The target was a DUF2845 domain-containing protein from Pseudomonas.

Target sequence: MNRFPALPAFILLLACHSASASTTLRCGNGLVSAGSTTSEVLQKCGEPIARDLLGSVIRTGNYGESYELQVEEWSYAPRNGMYQFLRFEGGRLVRVDSKRKQ

Starting minibinder sequence: QEYNLVLDDEEIQEVLNDPELREFKRKIRSGYYFENQVMEEAVQEYGEPTALIMMSILDLLDGEYTGKGTREEAREALRKLRSFARRFRRRHPQ

Predicted starting complex, target first:
Amino acid sequence: MNRFPALPAFILLLACHSASASTTLRCGNGLVSAGSTTSEVLQKCGEPIARDLLGSVIRTGNYGESYELQVEEWSYAPRNGMYQFLRFEGGRLVRVDSKRKQ
Amino acid sequence: QEYNLVLDDEEIQEVLNDPELREFKRKIRSGYYFENQVMEEAVQEYGEPTALIMMSILDLLDGEYTGKGTREEAREALRKLRSFARRFRRRHPQ
């Protein structure tokens, strides 16, 4: 069996990606980035359409200590065909995930 | 539409009629390009203030321009936007 449908699957996968992760989000005339507080995000981006409490995570500090951070995810209405999901850990933005609206 | 006077009417028309910028914005608007990736790469290349000005200029193509920065900063950002759009396309073929 040597028919490898060597797809341009690599190319198709890139073209078919429905999500992208980043550490920044443009909100109108402003930018929020990793480290932004929930208050900064509210001020620059306005109210999300949803806020979900996702429990917590354990993180290790610079000196090896463990601490618990509350995890929230905020969803913003679609723009340019994309939903934006903002993950906060301990009240600070850590990641923005963009997903195509279906 | 009357925009903030950061760019003049000729510069605005150059943006509105630029086929490469129109295609770049179309790809963002359709979701072919992820806007968060466009923004992140612009920030890495030019810093936050310039990247914001570049994207606000690109918003002219949606009729949503709110001018930012000085006139000189906006003119420089427009030049950078054209170069950036070309290089972004090369880095993200398809």

Every structure and binding outcome here was computed rather than measured.

The first candidate carried E40R in helix 3 of the binder, where Glu40 rested against target Ser22 and hydrogen-bonded to the backbone of Thr23. Relative to the starting design, the substitution was predicted to be detrimental to binding, and it was dropped. The candidate could not be placed reliably on the target, so no new contacts could explain the result.

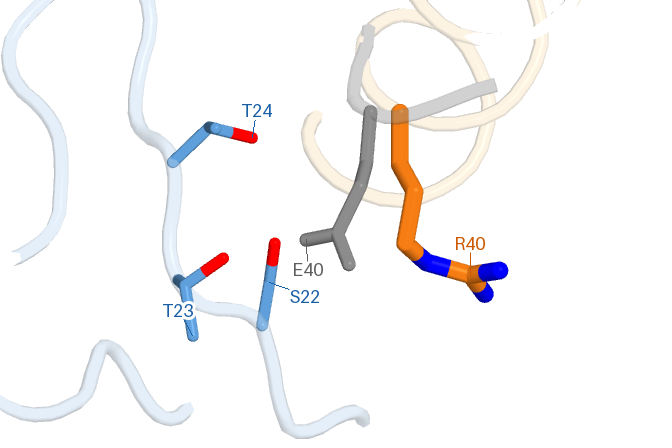
E40R beside target Ser22, Thr23 and Thr24, with the old side chain in gray, the new one in orange and target residues in blue. These views use one predicted model apiece and draw its polar contacts as dashes; some don't hold up in repeat predictions, and the text doesn't count them.

F34N changed a binder loop residue that lay across target Ser18, Ala19, Ser20, Met82, Ser98 and Arg100. Applied to the starting design, it favored predicted binding, and this candidate became the current lead. Asn34 touched only target Ser20, with a hydrogen bond. Binder Asn36 traded its bonds to Ser20 for contact with target Thr24 and Leu25, and the backbone bond to target Arg100 passed from binder Gly31 to Ser30. The smaller residue may have let its neighbors settle more favorably.

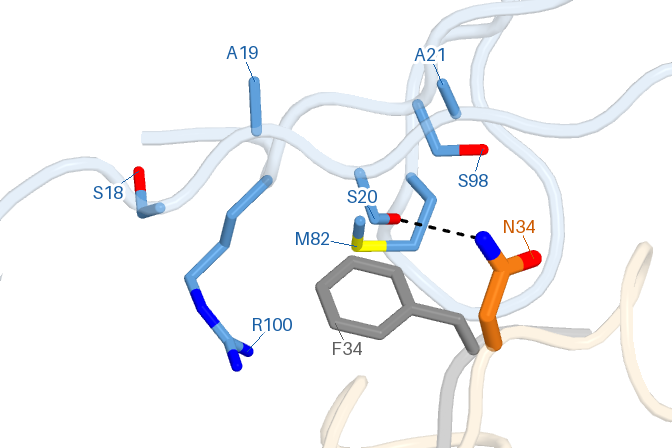
F34N with target Ser18 through Ala21, Met82, Ser98 and Arg100.

E48H altered helix 4, where binder Glu48 leaned on target Leu31. The E48H form was predicted to grip the target far less tightly than the current lead and was set aside. No dependable bound arrangement emerged, leaving the cause unclear.

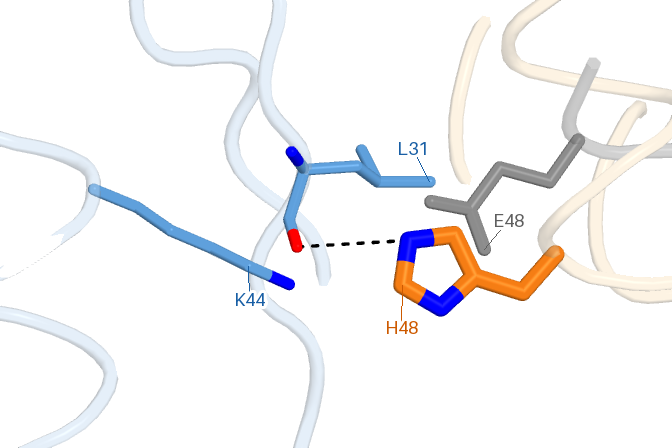
E48H with target Leu31 and Lys44.

Further along helix 4, D59Q replaced an aspartate that formed salt bridges with target Arg26 and Arg79. After this substitution, the computed affinity was lower, so Asp59 stayed. Gln59 only grazed Arg26, suggesting that a neutral amide could not stand in for a negative charge beside these arginines.

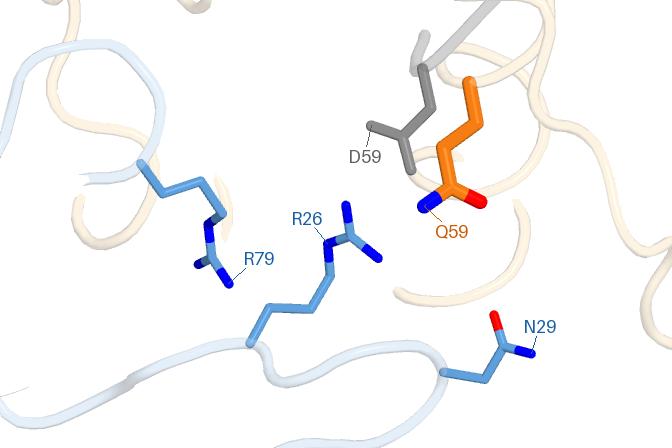
D59Q with target Arg26, Asn29 and Arg79.

M39L changed a helix 3 methionine seated against target Thr24, Arg26 and Leu31. In a word, the prediction was better, and Leu39 joined Asn34 in the current lead. Leucine kept those partners and added target Leu25, although binder Leu52 lost touch with target Asn29. A branched, less flexible hydrophobic side chain probably fitted this patch more snugly.

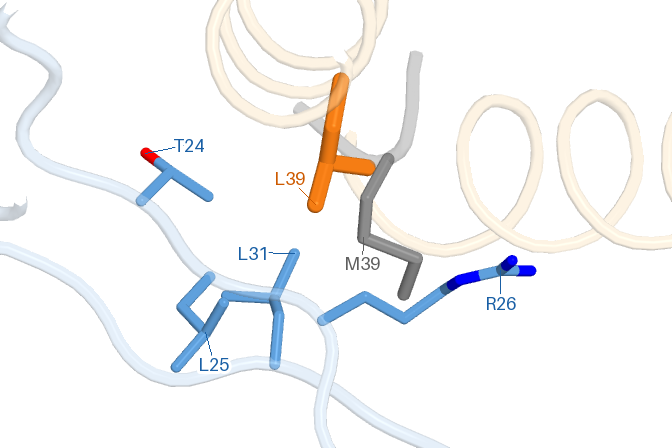
M39L with target Thr24, Leu25, Arg26 and Leu31.

The next candidate combined I12Y, S30E, E48A and L52Q. Binder Ile12 in helix 1 had no lasting target partner, and the Ser30 backbone in helix 2 bonded to target Arg100. In helix 4, Glu48 met target Leu31, and Leu52 met target Arg26 and Gly30. The modelled hold was much looser, and none of these substitutions was kept.

Tyr12 and Glu30 behaved like their predecessors, Ala48 scarcely reached Leu31, and Gln52 shifted onto Leu31. Although new contacts appeared elsewhere, binder Glu35 lost its salt bridge to target Arg26. Thinner packing along helix 4 may have contributed, but no substitution could be singled out.

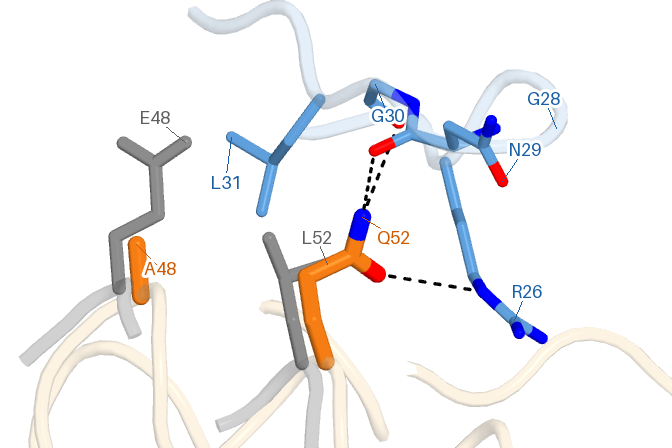
L52Q and E48A with target Arg26 and Gly28 through Leu31.

Q37A, L39F, E40I and E48A also came together. Binder Gln37 skimmed target Ser22, Leu39 covered target Thr24 through Arg26 and Leu31, Glu40 bonded to target Thr23 and touched Thr24, and Glu48 met Leu31. Relative to the current lead, the set was expected to be highly detrimental to binding and was discarded. Ala37 had no consistent partner, Phe39 kept only Arg26 and Leu31, and Ile40 and Ala48 made only glancing contacts. Helix 3 appeared less well seated, though the individual effects could not be separated.

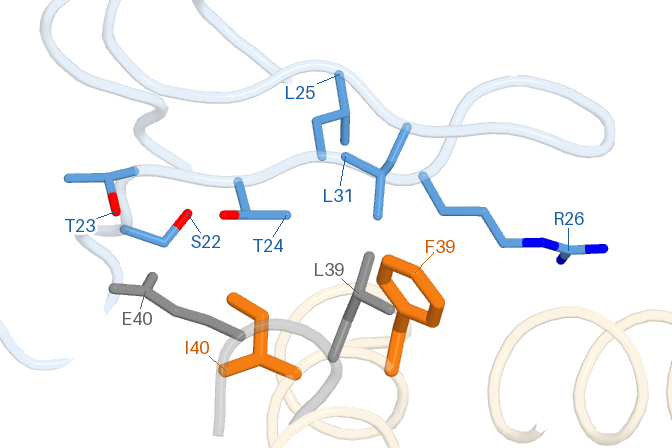
L39F and E40I with target Ser22 through Arg26 and Leu31.

E40R was then tried on the current lead, where Glu40 hydrogen-bonded to the backbone and side chain of target Thr23 and lay against Thr24. Applied here, it strongly disfavored predicted binding and was not adopted. Arg40 retained only Thr24, and binder Asn34 lost contact with target Ser20. Arginine cannot accept hydrogen bonds as glutamate does, and losing them with nothing in return was the likely cost.

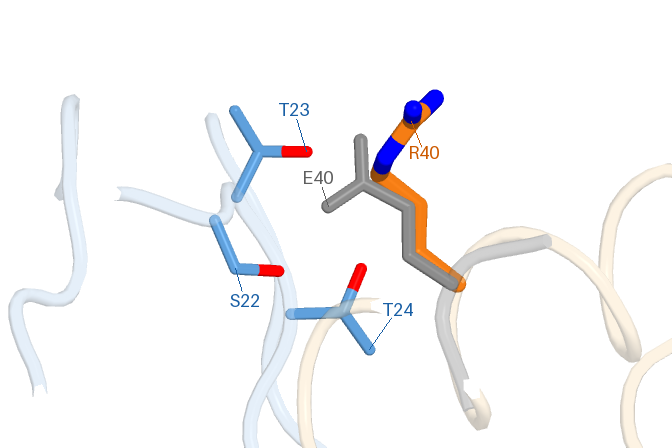
E40R with target Ser22, Thr23 and Thr24.

S56Y enlarged a helix 4 serine that just brushed target Arg26. This form was modelled as gripping less tightly, so Ser56 remained. Tyr56 lay against target Asn29 and hydrogen-bonded to its backbone, added contacts that did not explain the decline.

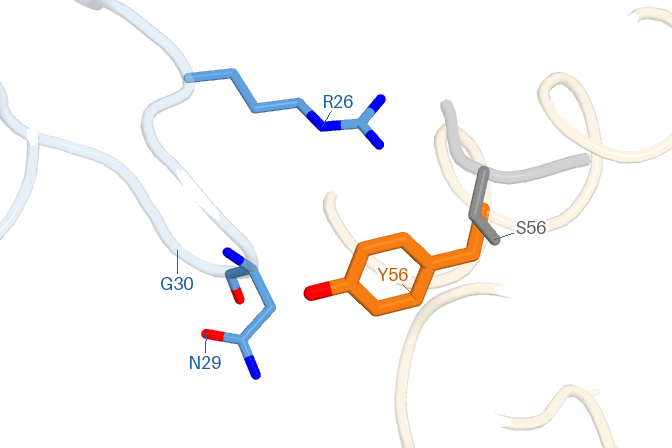
S56Y with target Arg26, Asn29 and Gly30.

E40M put a nonpolar chain in place of the glutamate that engaged target Thr23 and Thr24. Predicted affinity was lower afterward, and the current lead stood. Met40 still touched Thr24 but made no bonds to Thr23, again suggesting that packing alone did not replace them.

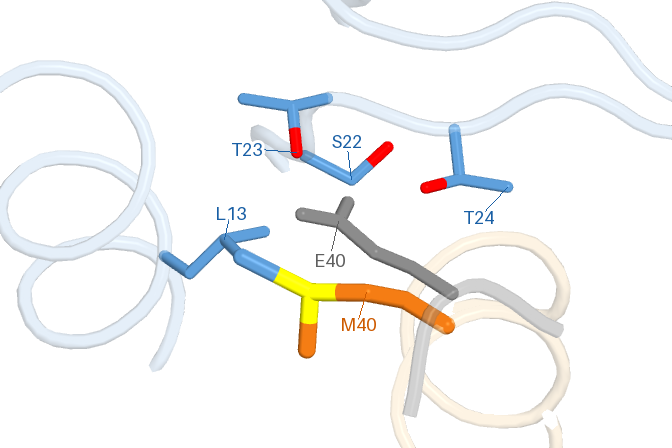
E40M with target Leu13, Ser22, Thr23 and Thr24.

D59H revisited the binder aspartate paired with target Arg26 and Arg79. The computed verdict was far worse, and the substitution was dropped. His59 hydrogen-bonded to Arg26 but formed no salt bridge, and binder Glu35 lost its own bridge to Arg79. That wider loss of charge pairing may explain why histidine cost more than glutamine had.

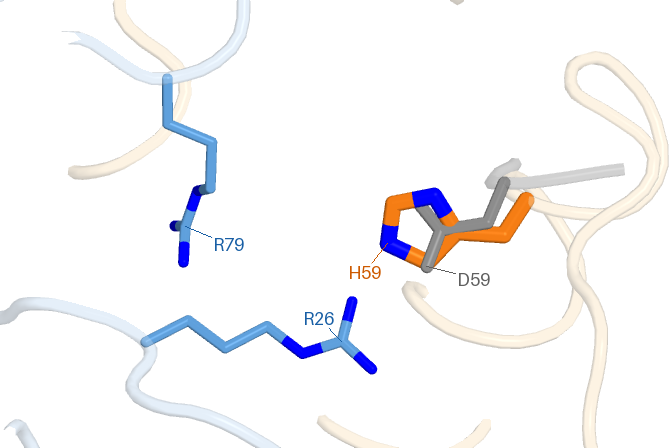
D59H with target Arg26 and Arg79.

Another candidate brought together N36Y, L39W, E48R and L52W. Binder Asn36, in helix 3, touched target Thr24 and Leu25 and hydrogen-bonded to Gln84 and Ser98. Binder Leu39, Glu48 and Leu52 between them covered target Thr24 through Arg26, Gly30 and Leu31. The predicted hold was far looser, and the set was abandoned. No credible complex was obtained. The larger side chains may have crowded the interface, but there were no contacts to confirm this.

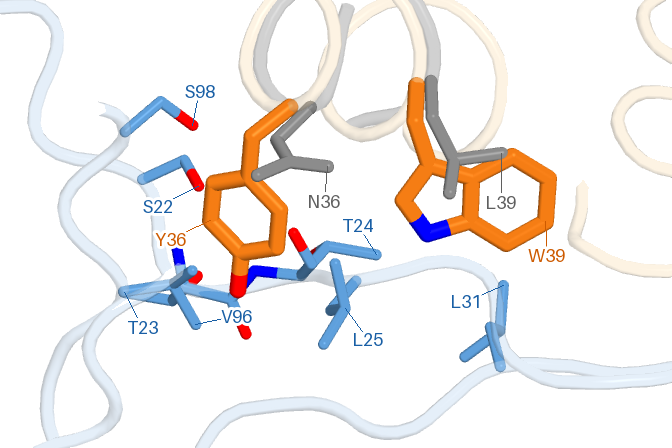
N36Y and L39W, laid onto the earlier design's pose, with target Ser22 through Leu25, Leu31, Val96 and Ser98.

N34F restored the original loop residue where binder Asn34 touched target Ser20. Relative to the current lead, it was predicted to be very detrimental to binding, so Asn34 was retained. Phe34 spread over target His17 through Ser20, Met82, Ser98 and Arg100. Meanwhile, binder Asn36 left target Thr24 and Leu25 for Ser22, and the bond to Arg100 returned to binder Gly31. This largely reversed the earlier shift, supporting the idea that the ring gained its broad footprint at its neighbors' expense.

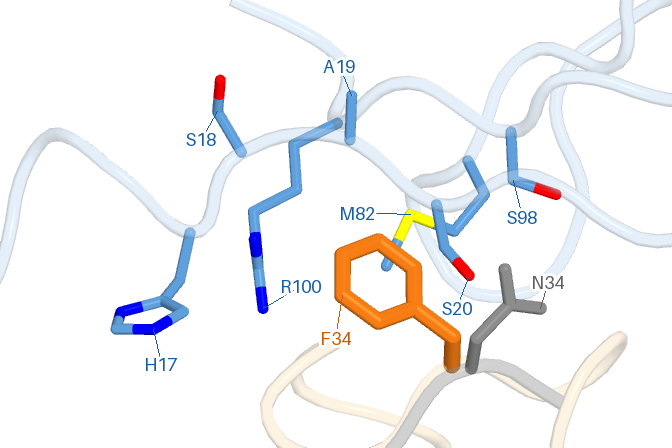
N34F with target His17 through Ser20, Met82, Ser98 and Arg100.

D59V placed a small hydrophobic residue where binder Asp59 bridged to target Arg26 and Arg79. Applied to the current lead, it disfavored computed binding and was left out. Val59 hardly reached Arg26. As with glutamine and histidine, the missing negative charge was the simplest explanation.

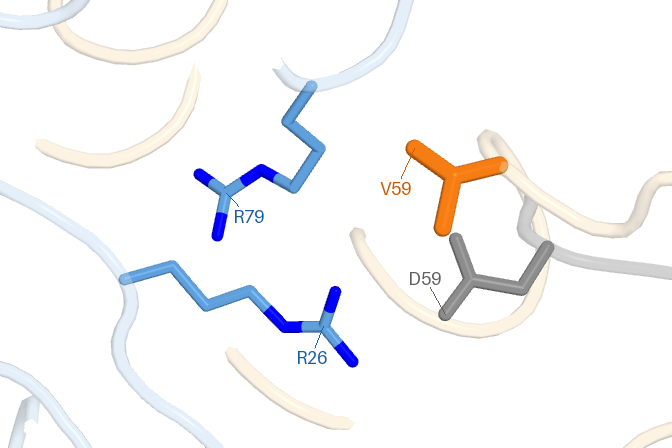
D59V with target Arg26 and Arg79.

L39E introduced an acid where binder Leu39 nestled among target Thr24, Leu25, Arg26 and Leu31. The L39E form was expected to grip much less tightly, and leucine stayed. Glu39 engaged Arg26 alone, through packing, a salt bridge and a bond to its backbone. The new charge pair apparently could not repay the lost nonpolar contact and the cost of drawing a carboxylate out of water.

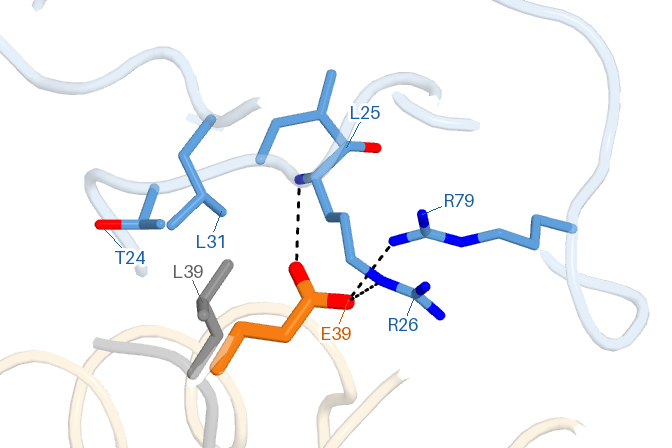
L39E with target Thr24, Leu25, Arg26, Leu31 and Arg79.

E35L replaced the helix 3 glutamate that formed salt bridges with target Arg26 and Arg79. After the substitution, modelled affinity was far lower, and Glu35 was kept. Leu35 merely skimmed target Asn80, while binder Asn34 came away from target Ser20. The arginines seemed to need an acidic partner here as well as at binder position 59.

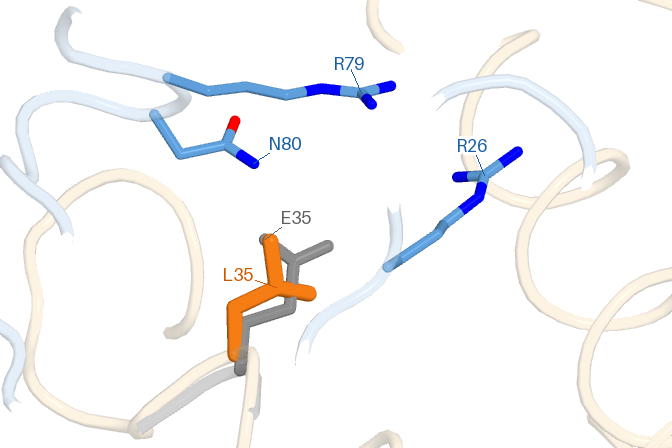
E35L with target Arg26, Arg79 and Asn80.

Q37E, E40R, P49E and Y65P formed the next candidate. Binder Gln37 grazed target Ser22, and Glu40 bonded to target Thr23 and touched Thr24. Binder Pro49 in helix 4 and Tyr65 in a loop had no persistent target contacts. Summed up in a word, the prediction was better, and the whole set entered the current lead.

Glu37 lay against Ser22 and hydrogen-bonded to it, Arg40 kept only Thr24, and Glu49 and Pro65 found no regular partners. The backbone of binder Asn36 also gained a bond to Ser22, and binder Leu52 reached target Leu31. The bonds to Ser22 may have offset the loss at Thr23, though effects on the binder's own fold were also possible. No single substitution could be credited, least of all E40R, which had fared poorly alone.

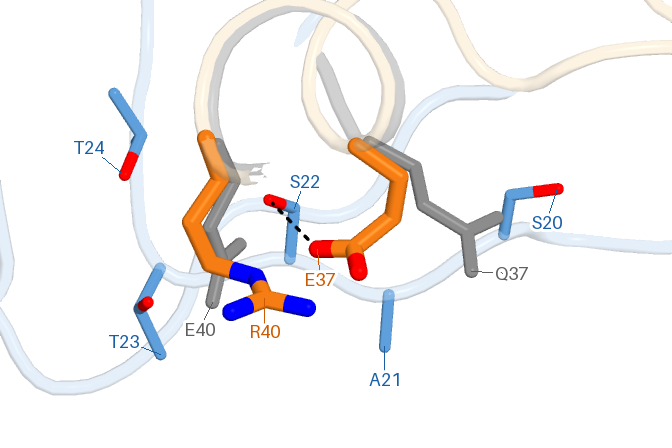
E40R and Q37E with target Ser20 through Thr24.

N36L exchanged an amide for a hydrophobic group of similar size. Binder Asn36 touched target Thr24 and Leu25, bonded to Gln84 and Ser98 through its side chain, and bonded to Ser22 through its backbone. The predicted hold became much looser, and the substitution was rejected. Leu36 contacted target Ser22, Leu25, Val96, Asp97 and Ser98 without hydrogen bonds. Binder Glu37 also lost Ser22, and binder Glu35 lost its bridge to target Arg26. The amide probably held this part of helix 3 in register.

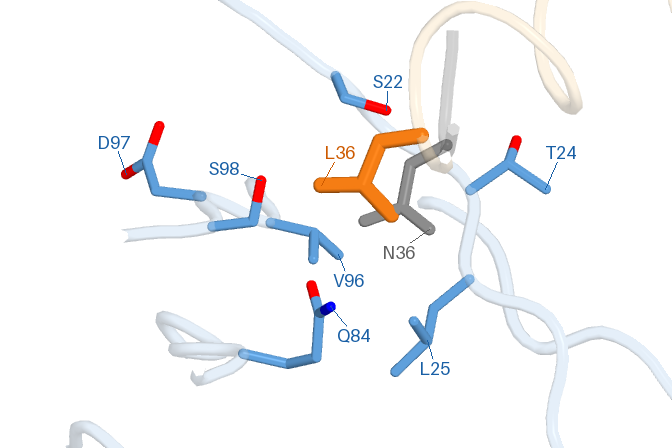
N36L with target Ser22, Thr24, Leu25, Gln84 and Val96 through Ser98.

The best design overall carried F34N, Q37E, M39L, E40R, P49E and Y65P. It was predicted to bind far better than the starting design, with a confidently modelled interface.

Final sequence: QEYNLVLDDEEIQEVLNDPELREFKRKIRSGYYNENEVLREAVQEYGEETALIMMSILDLLDGEPTGKGTREEAREALRKLRSFARRFRRRHPQ

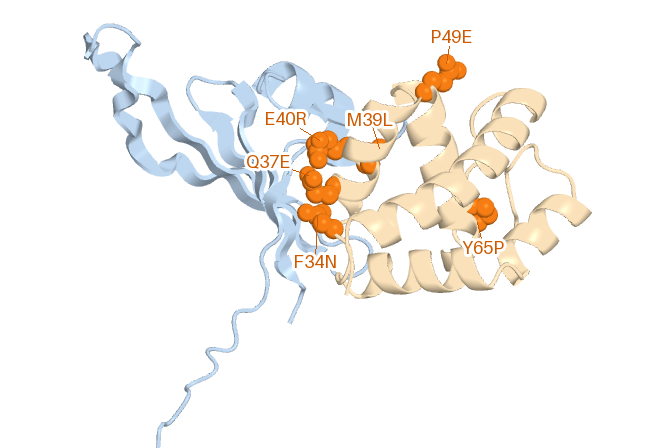
The final complex, with the target in pale blue, the binder in pale orange and side chains that differ from the start as orange spheres.

Taken together, the predictions favored an interface carried by binder helices 3 and 4, with acids at positions 35 and 59 facing the basic patch of target Arg26 and Arg79. They favored asparagine at binder position 36, bonding to target Gln84 and Ser98, and leucine at 39, fitted against target Thr24 through Arg26 and Leu31. In the adjoining binder loop, a small polar Asn34 was preferred to phenylalanine. Hydrogen bonding to target Ser22 or Thr23 also appeared valuable: binder Glu40 was replaced successfully only in the combination that included Glu37. Binder Glu48 and Leu52, near target Leu31, were best left in place, although Leu52 was never changed alone.

The predictions argued against neutralizing the acids at binder positions 35 and 59, making 36 hydrophobic, putting an acid at 39, or placing aromatic rings at 34 and 56. A wider footprint or a new salt bridge was a poor guide whenever it displaced the packing and hydrogen bonds already holding helix 3 against the target.